Editing a nanobody against a DUF4911 protein

The target was a DUF4911 domain-containing protein from Myxococcales: MSRPGPTRERHHACIHPLTYKYFFRREQVGEIWALLGERYGELHAGGPFGIMEIRSERLILRATMGGNPITVIRTRHCTRADVEELHRLIGFVDDGADEA

The starting nanobody, numbered sequentially rather than by an antibody scheme, was: QVQLVESGGGLVQAGGSLRLSCAASGRTYSISAMGWFRQAPGKERESVAAIDLSESYTHYADSVKGRFTISRDNSKNTVYLQMNSLKPEDTAVYYCAALRLPLSEHFKDEYYWGQGTQVTVSS

The predicted pose of the binder on its target:
Amino acid sequence: MSRPGPTRERHHACIHPLTYKYFFRREQVGEIWALLGERYGELHAGGPFGIMEIRSERLILRATMGGNPITVIRTRHCTRADVEELHRLIGFVDDGADEA
Amino acid sequence: QVQLVESGGGLVQAGGSLRLSCAASGRTYSISAMGWFRQAPGKERESVAAIDLSESYTHYADSVKGRFTISRDNSKNTVYLQMNSLKPEDTAVYYCAALRLPLSEHFKDEYYWGQGTQVTVSS
Repeated sequence: MSRPGPTRERHHACIHPLTYKYFFRREQVGEIWALLGERYGELHAGGPFGIMEIRSERLILRATMGGNPITVIRTRHCTRADVEELHRLIGFVDDGADEA
Repeated sequence: QVQLVESGGGLVQAGGSLRLSCAASGRTYSISAMGWFRQAPGKERESVAAIDLSESYTHYADSVKGRFTISRDNSKNTVYLQMNSLKPEDTAVYYCAALRLPLSEHFKDEYYWGQGTQVTVSS
């Protein structure tokens, strides 16, 4: 068994039912955001909770202060390949366990 | 649509402890995070501690690390701030805040604030 990568959690009250939060080990968070910024666009941070956000054509990546967990919102342009690329980048293995 | 009610403030001597509570009511089912902020007279409001309600991930200001602990009661949408080893510089009005982070590209972030509770630490 490999060391666990991030885990994820499906949002319950979803207008977009495939929106997930991804949970990372604390020591990974800085590196993960650097990788996401390089691939998906400029990181913006602000507001009272220090919201961190990267917005791209395909994905919106958001977190509150601390940068963890990361909420991934799929835009209307997002494809399965976009999600598979994200999963490869963050090291998430999609085994289907958290899907309903 | 969300109401936040703080309690637990008061007067305490340096070195003492207080526990603040914040109860959220109303449309609470998708609040993403709750946190504590404080504002002393003549100073800007600053973040103290925050918790992500889906996994209990916590974050603290450097000035309170090791002394303050944020925690929650999932069944009641209540968060607590345990404040130990209090110092006169911790004197401030403490505000509870909540964030609903939308699950869709079409909705804006929603911020909710309590009315504040005074904490006074005497030397």

None of these binders was made or tested, so every structure and binding effect is a prediction.

The predicted binding call for the first candidate, D52N, was a gain. In the binder's CDR2, Asp52 had only grazed target Thr64 and Pro69, whereas asparagine hydrogen-bonded to Thr64 and the backbone of target Met65 and Asn68. An amide can donate hydrogen bonds that a carboxylate cannot, which probably suited this loop. The candidate became the parent sequence.

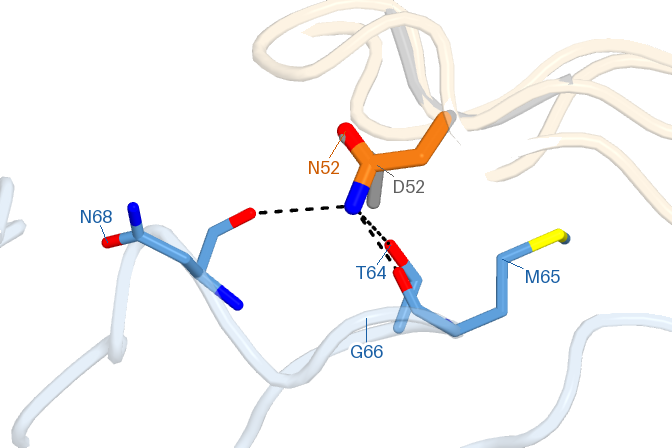
D52N, with the old binder overlaid on the new pose, the old side chain gray, the new one orange, and target Thr64, Met65, Gly66 and Asn68 blue. Only one of the repeated predictions is pictured each time, with dashes for its possible hydrogen bonds; some don't hold up in repeat predictions, and the text doesn't count them.

Pairing S54D with P102D was a predicted improvement. Binder residue 54 stayed against target Pro69 and, now negatively charged, formed a salt bridge with target Lys21. In CDR3, residue 102 traded packing against target Arg62 for a backbone hydrogen bond to it. Either edit could have been responsible, and both were kept.

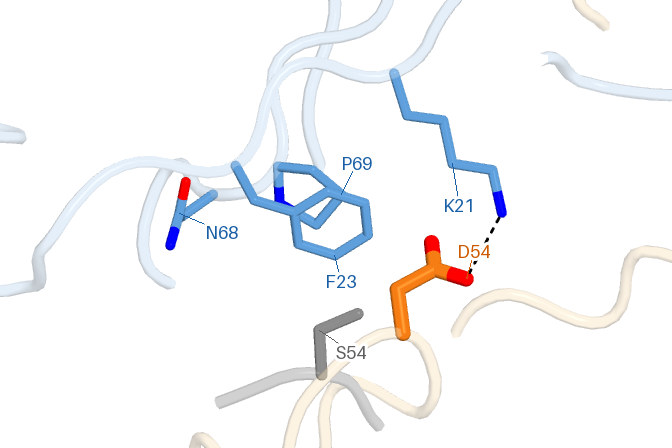
S54D beside target Lys21, Phe23, Asn68 and Pro69.

Between the parent sequence and the N52R variant, the better predicted binder was the parent. Arginine still reached the target backbone, at Thr64 and Asn68, but binder Asp54 and Glu55 lost their contacts with target Pro69 and Asn68. The longer side chain may have crowded a spot that asparagine fitted.

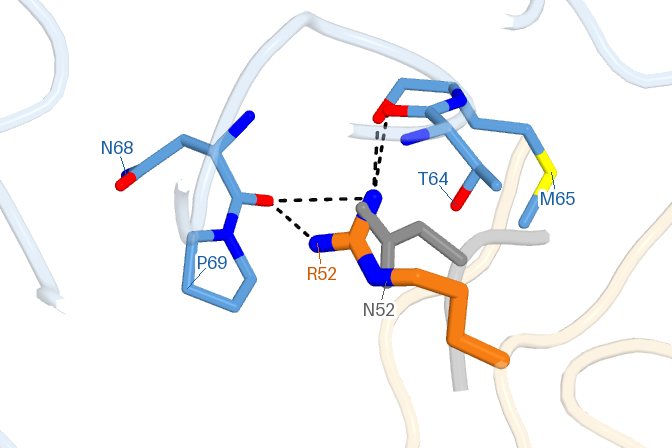
N52R beside target Thr64, Met65, Asn68 and Pro69.

A candidate carrying S32L and S104P was expected to bind far less strongly than the parent sequence. Binder Ser32 had brushed target Thr64, and Ser104 had rested against target His16. The variant could not be placed reliably on the target, leaving no new contacts to explain the loss.

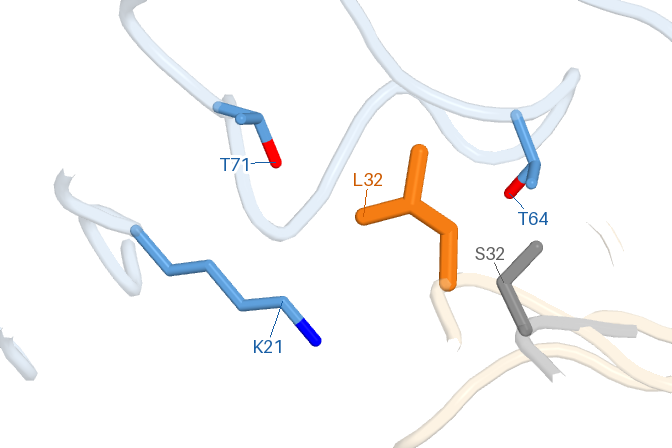
S32L with target Lys21, Thr64 and Thr71.

With Y111H, predicted affinity worsened. Both rings lay against target Pro48 and Phe49, so the contacts did not explain the difference. The more polar histidine may have been a poorer CDR3 partner for this hydrophobic patch.

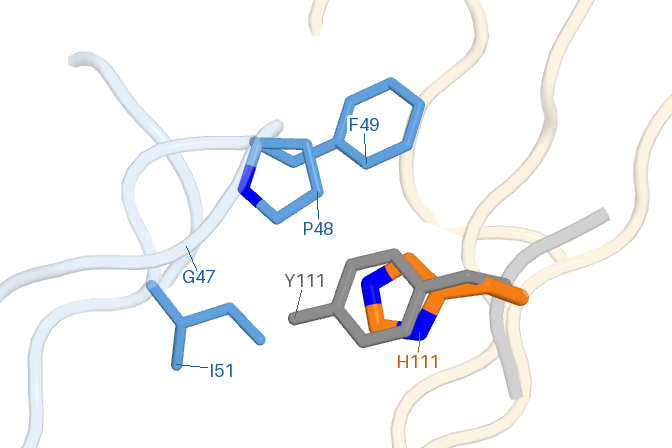
Y111H near target Gly47, Pro48, Phe49 and Ile51.

The computed call for A33L with S104Y was a large loss. In CDR1, Leu33 added target Thr64 to alanine's contact with Phe49, while in CDR3, Tyr104 covered target Ile15 as well as His16. Binder Glu55 and Phe107 lost interactions with target Asn68 and Arg55. Extra bulk at either site may have disturbed the fit.

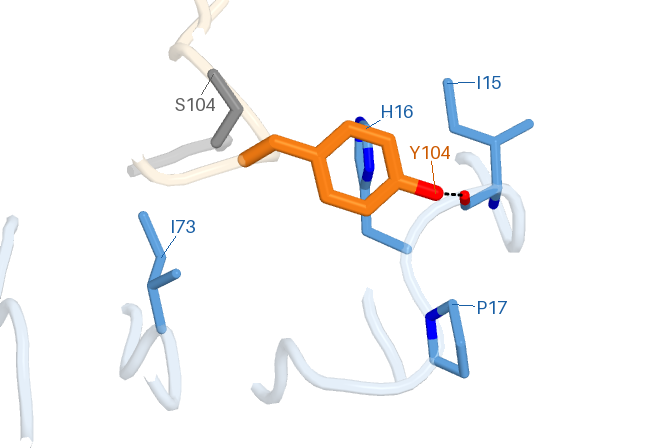
S104Y near target Ile15, His16, Pro17 and Ile73.

Together, S32D, M34V, Y57I and F107Y were predicted to be an improvement. Binder Asp32 formed a salt bridge with target Lys21 that serine could not offer. Binder Ile57 kept target Met65 and Gly66 but gave up Arg26, Val34 remained marginal to target Phe49, and Tyr107 largely withdrew from target Arg55 and Arg62. The charge pair may have helped, though no edit was isolated. All four joined the parent sequence.

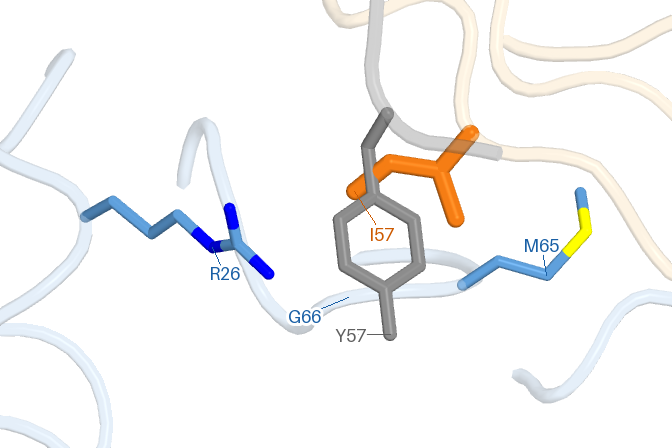
Y57I beside target Arg26, Met65 and Gly66.

Neither the parent sequence nor its D102G variant was the better predicted binder, so the parent stayed. Binder Asp102 had leaned on target Ala13, while glycine only skimmed target Arg62 and Ile73. The acidic side chain appeared dispensable.

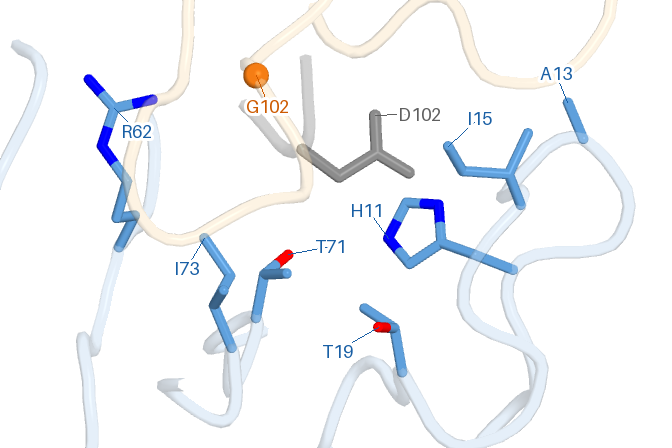
D102G among target His11, Ala13, Arg62 and Ile73.

With V34M and I51F, the nanobody was modelled to bind far more weakly. Neither binder position had much direct contact: residue 34 still grazed target Phe49, and residue 51 lost its faint touch on target Met65. Yet binder Asp32 lost its salt bridge, and Asn52 and Ile57 lost packing against target Thr64 and Met65. Larger side chains may have distorted the support beneath CDR1 and CDR2.

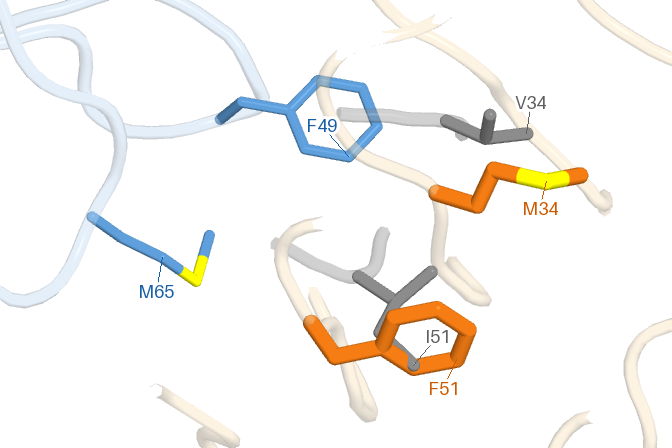
V34M and I51F with target Phe49 and Met65.

Next came E55T, and predicted affinity improved. Binder Glu55 had rested on target Asn68, whereas threonine made only glancing contact with that loop. Elsewhere, binder Asp32 exchanged its salt bridge for a hydrogen bond to target His11, Asp102 also reached His11, and Tyr29 met target His12. The benefit may therefore have been indirect. The edit was carried forward.

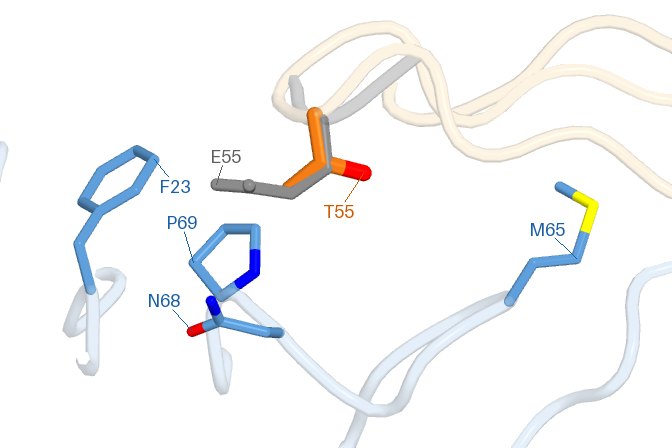
E55T near target Phe23, Met65, Asn68 and Pro69.

The predicted call for R100S with K108E was no change, and neither was kept. Binder Arg100 had scarcely reached target His12, and Ser100, Lys108 and Glu108 made no lasting target contact. That probably explained why a sizeable shift in CDR3 charge mattered so little.

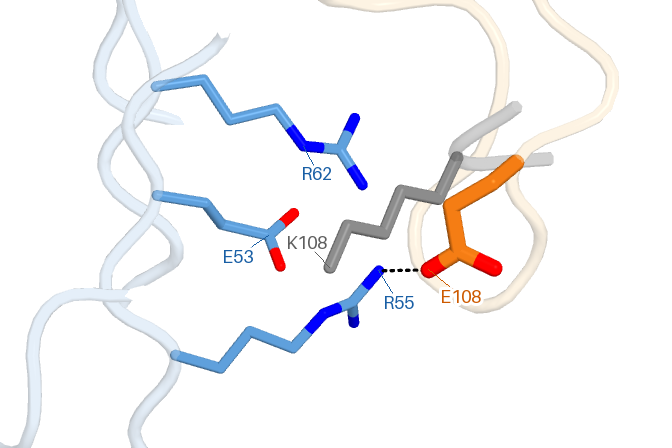
K108E with target Glu53, Arg55 and Arg62.

S104I was predicted to be a wash. Binder residue 104 exchanged a backbone hydrogen bond to target Arg62 for bonds to His16 and Arg55, and nestled against target His16, Ile60 and Ile73. Binder Asp32 switched from target His11 back to Lys21. The added hydrophobic contact brought no evident advantage, and serine stayed.

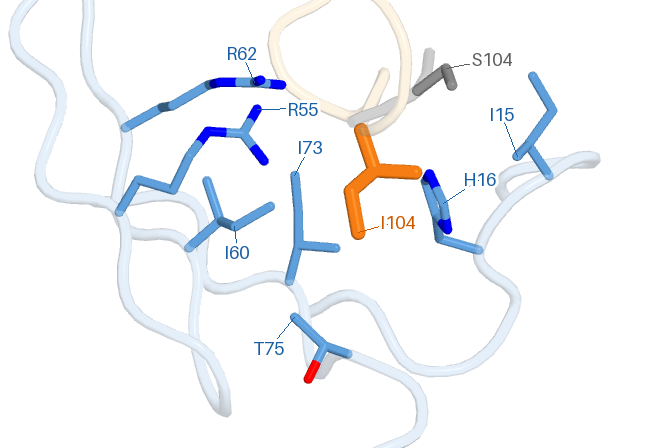
S104I among target His16, Arg55, Ile60, Arg62 and Ile73.

Between the parent sequence and the Y111L variant, the prediction favored neither, and tyrosine was retained. Leucine kept contact with target Phe49 but lost Pro48. Set beside the histidine result, this suggested that hydrophobic character mattered more here than a ring.

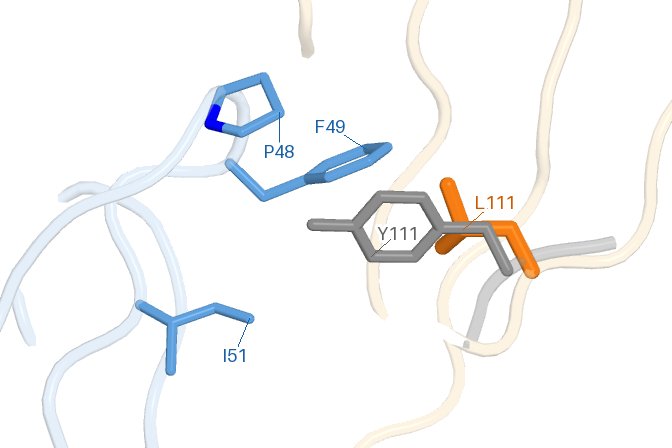
Y111L beside target Pro48, Phe49 and Ile51.

The candidate with D102A and E105P was expected to bind about as strongly as the parent sequence. Binder Ala102 kept target His11 but lost Ala13, while Pro105 gave up a backbone hydrogen bond to target Arg55 and just brushed Ile15. Neither acid seemed essential, though the edits were not adopted.

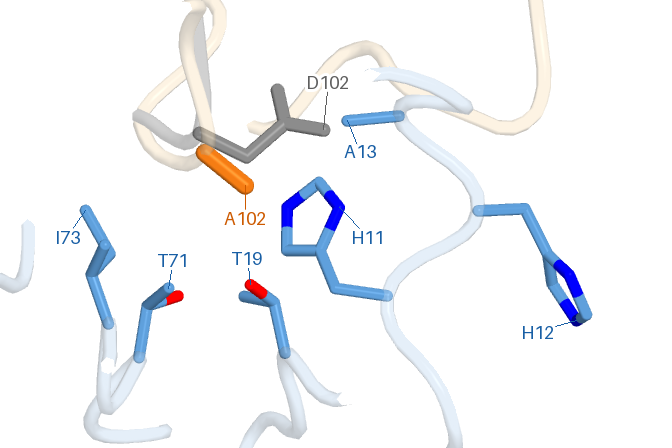
D102A near target His11, His12 and Ala13.

For L99F, computed affinity worsened. Binder Leu99 had sat against target Phe49 and Ile51, and phenylalanine reached Thr64 as well. However, binder Asn52 swapped packing on Thr64 for a hydrogen bond, and the backbone bond to target Arg62 moved from binder Leu101 to Asp102. The larger ring may have displaced its neighbors.

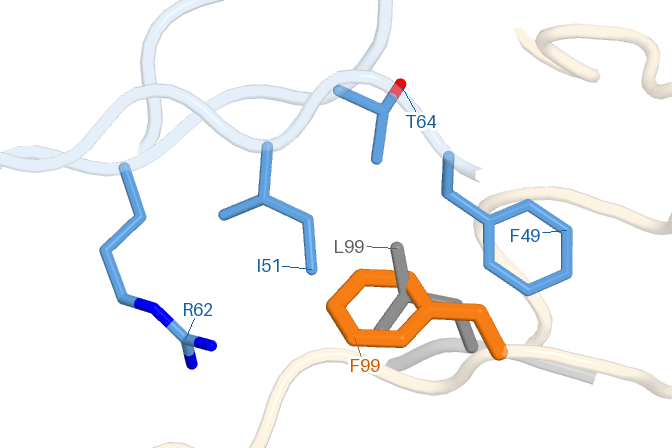
L99F among target Phe49, Ile51, Arg62 and Thr64.

The predicted binding call for D32W was a large loss. Tryptophan preserved the hydrogen bond to target His11 and pressed against His11, Thr64 and Thr71. Meanwhile binder Leu101 lost its backbone bond to target Arg62 and its contact with Ala63. The bulky indole probably intruded on space that CDR3 needed.

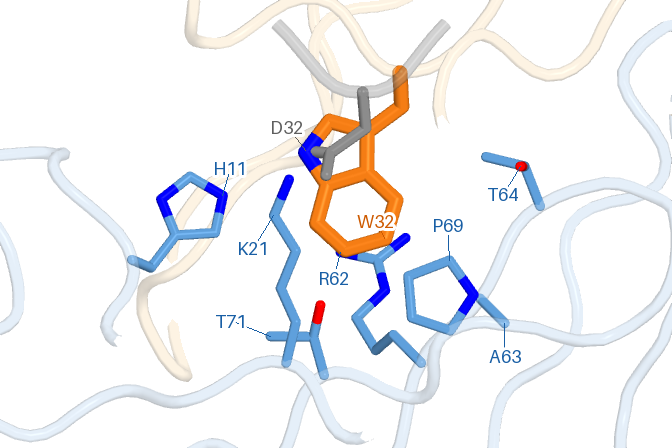
D32W among target His11, Arg62, Ala63, Thr64 and Thr71.

Combining D32E, L101T, S104N and Y111L was a predicted setback, and the binder shifted on the target. Binder Glu32 still bonded to target His11, but Thr101 lost leucine's hold on target Ala63 and Thr71. Binder residues 101 and 104 both lost backbone bonds to target Arg62, and Leu111 again lost target Pro48. Y111L had been neutral alone; the smaller, polar Thr101 was a plausible but unproven cause.

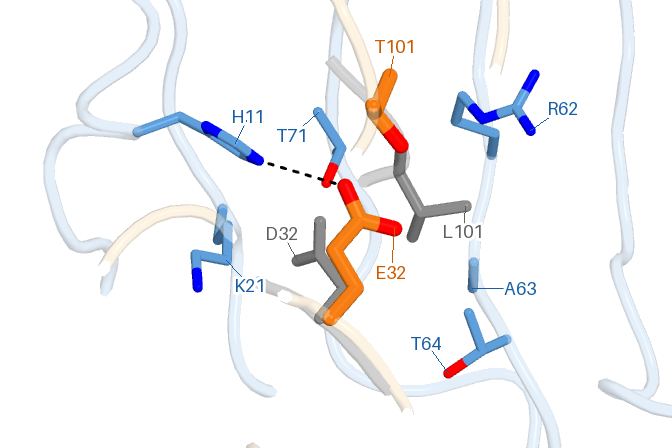
L101T and D32E with target His11, Arg62, Ala63 and Thr71.

Against a candidate with I51L, I57G, D102I and L103I, the parent sequence was the better predicted binder. Where binder Leu103 had only grazed target Ile15, isoleucine met target His11, Cys14, Thr19, Thr71 and Ile73. But binder Gly57 lost most contact with target Met65, Ile102 left target His11 and Ala13, and Leu51 stayed peripheral. Those losses may have outweighed the new packing.

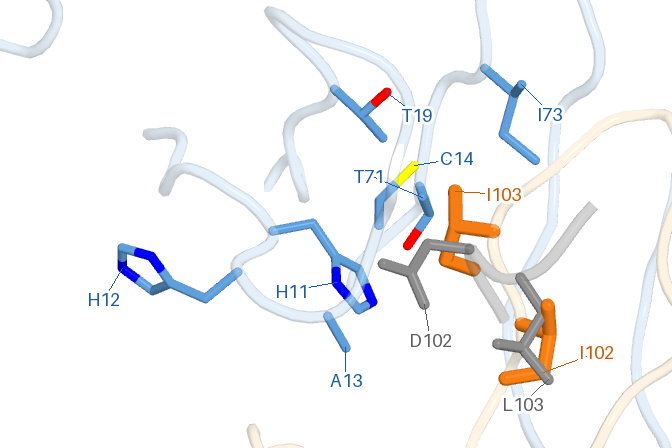
L103I and D102I with target His11, Ala13, Cys14, Thr19, Thr71 and Ile73.

With S104I and K108E together, predicted affinity held steady. Binder Ile104 again lay against target His16, Ile60 and Ile73 at the cost of the backbone bond to Arg62, perhaps an even trade. Binder residue 108 still found no stable partner, and the parent sequence stood.

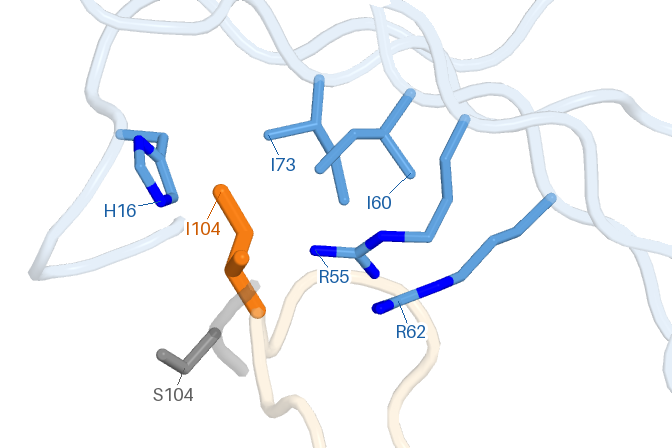
S104I beside target His16, Arg55, Ile60, Arg62 and Ile73.

The best design overall carried S32D, M34V, D52N, S54D, E55T, Y57I, P102D and F107Y. It had a confidently modelled interface and was predicted to bind far better than the starting nanobody.

Its sequence was: QVQLVESGGGLVQAGGSLRLSCAASGRTYSIDAVGWFRQAPGKERESVAAINLDTSITHYADSVKGRFTISRDNSKNTVYLQMNSLKPEDTAVYYCAALRLDLSEHYKDEYYWGQGTQVTVSS

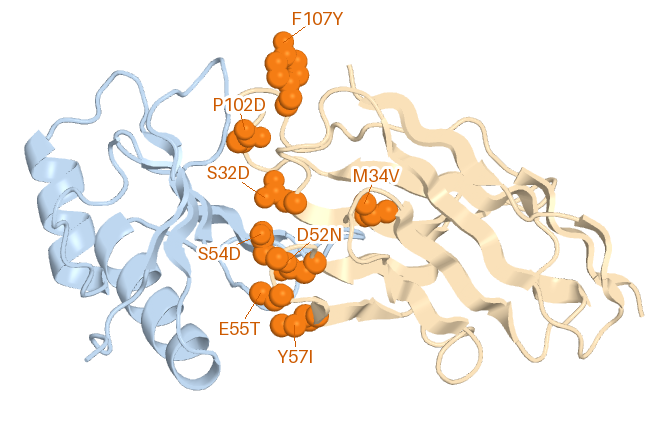
The final complex, with the target pale blue, the binder pale orange and the side chains that differ from the start as orange spheres.

Against this target, the predictions favored compact polar side chains at three binder positions: Asn52 to hydrogen-bond with the backbone of target Met65 and Asn68, Asp54 to pair with target Lys21, and Asp32 to reach target His11. They also preferred threonine to glutamate at binder position 55. Only D52N and E55T showed their benefit as single edits.

They also favored hydrophobic cover for the target's Pro48, Phe49 and Ile51 patch, supplied by binder Ala33, Phe37, Ala50, Leu99 and either tyrosine or leucine at 111. Binder Leu101 lay along the target strand at Arg62 and Ala63, while binder Ile57 and His59 covered target Met65. Binder positions 100, 102, 105 and 108 tolerated some substitutions, as did 104 with isoleucine.

The predictions argued against arginine at binder position 52, tryptophan at 32, phenylalanine at 99 and histidine at 111. Extra bulk at 33 or 51 was suspect too, though seen only alongside other edits. Larger side chains often gained contacts while their neighbors lost them, so the safer choice appeared to be one that fitted the space already there.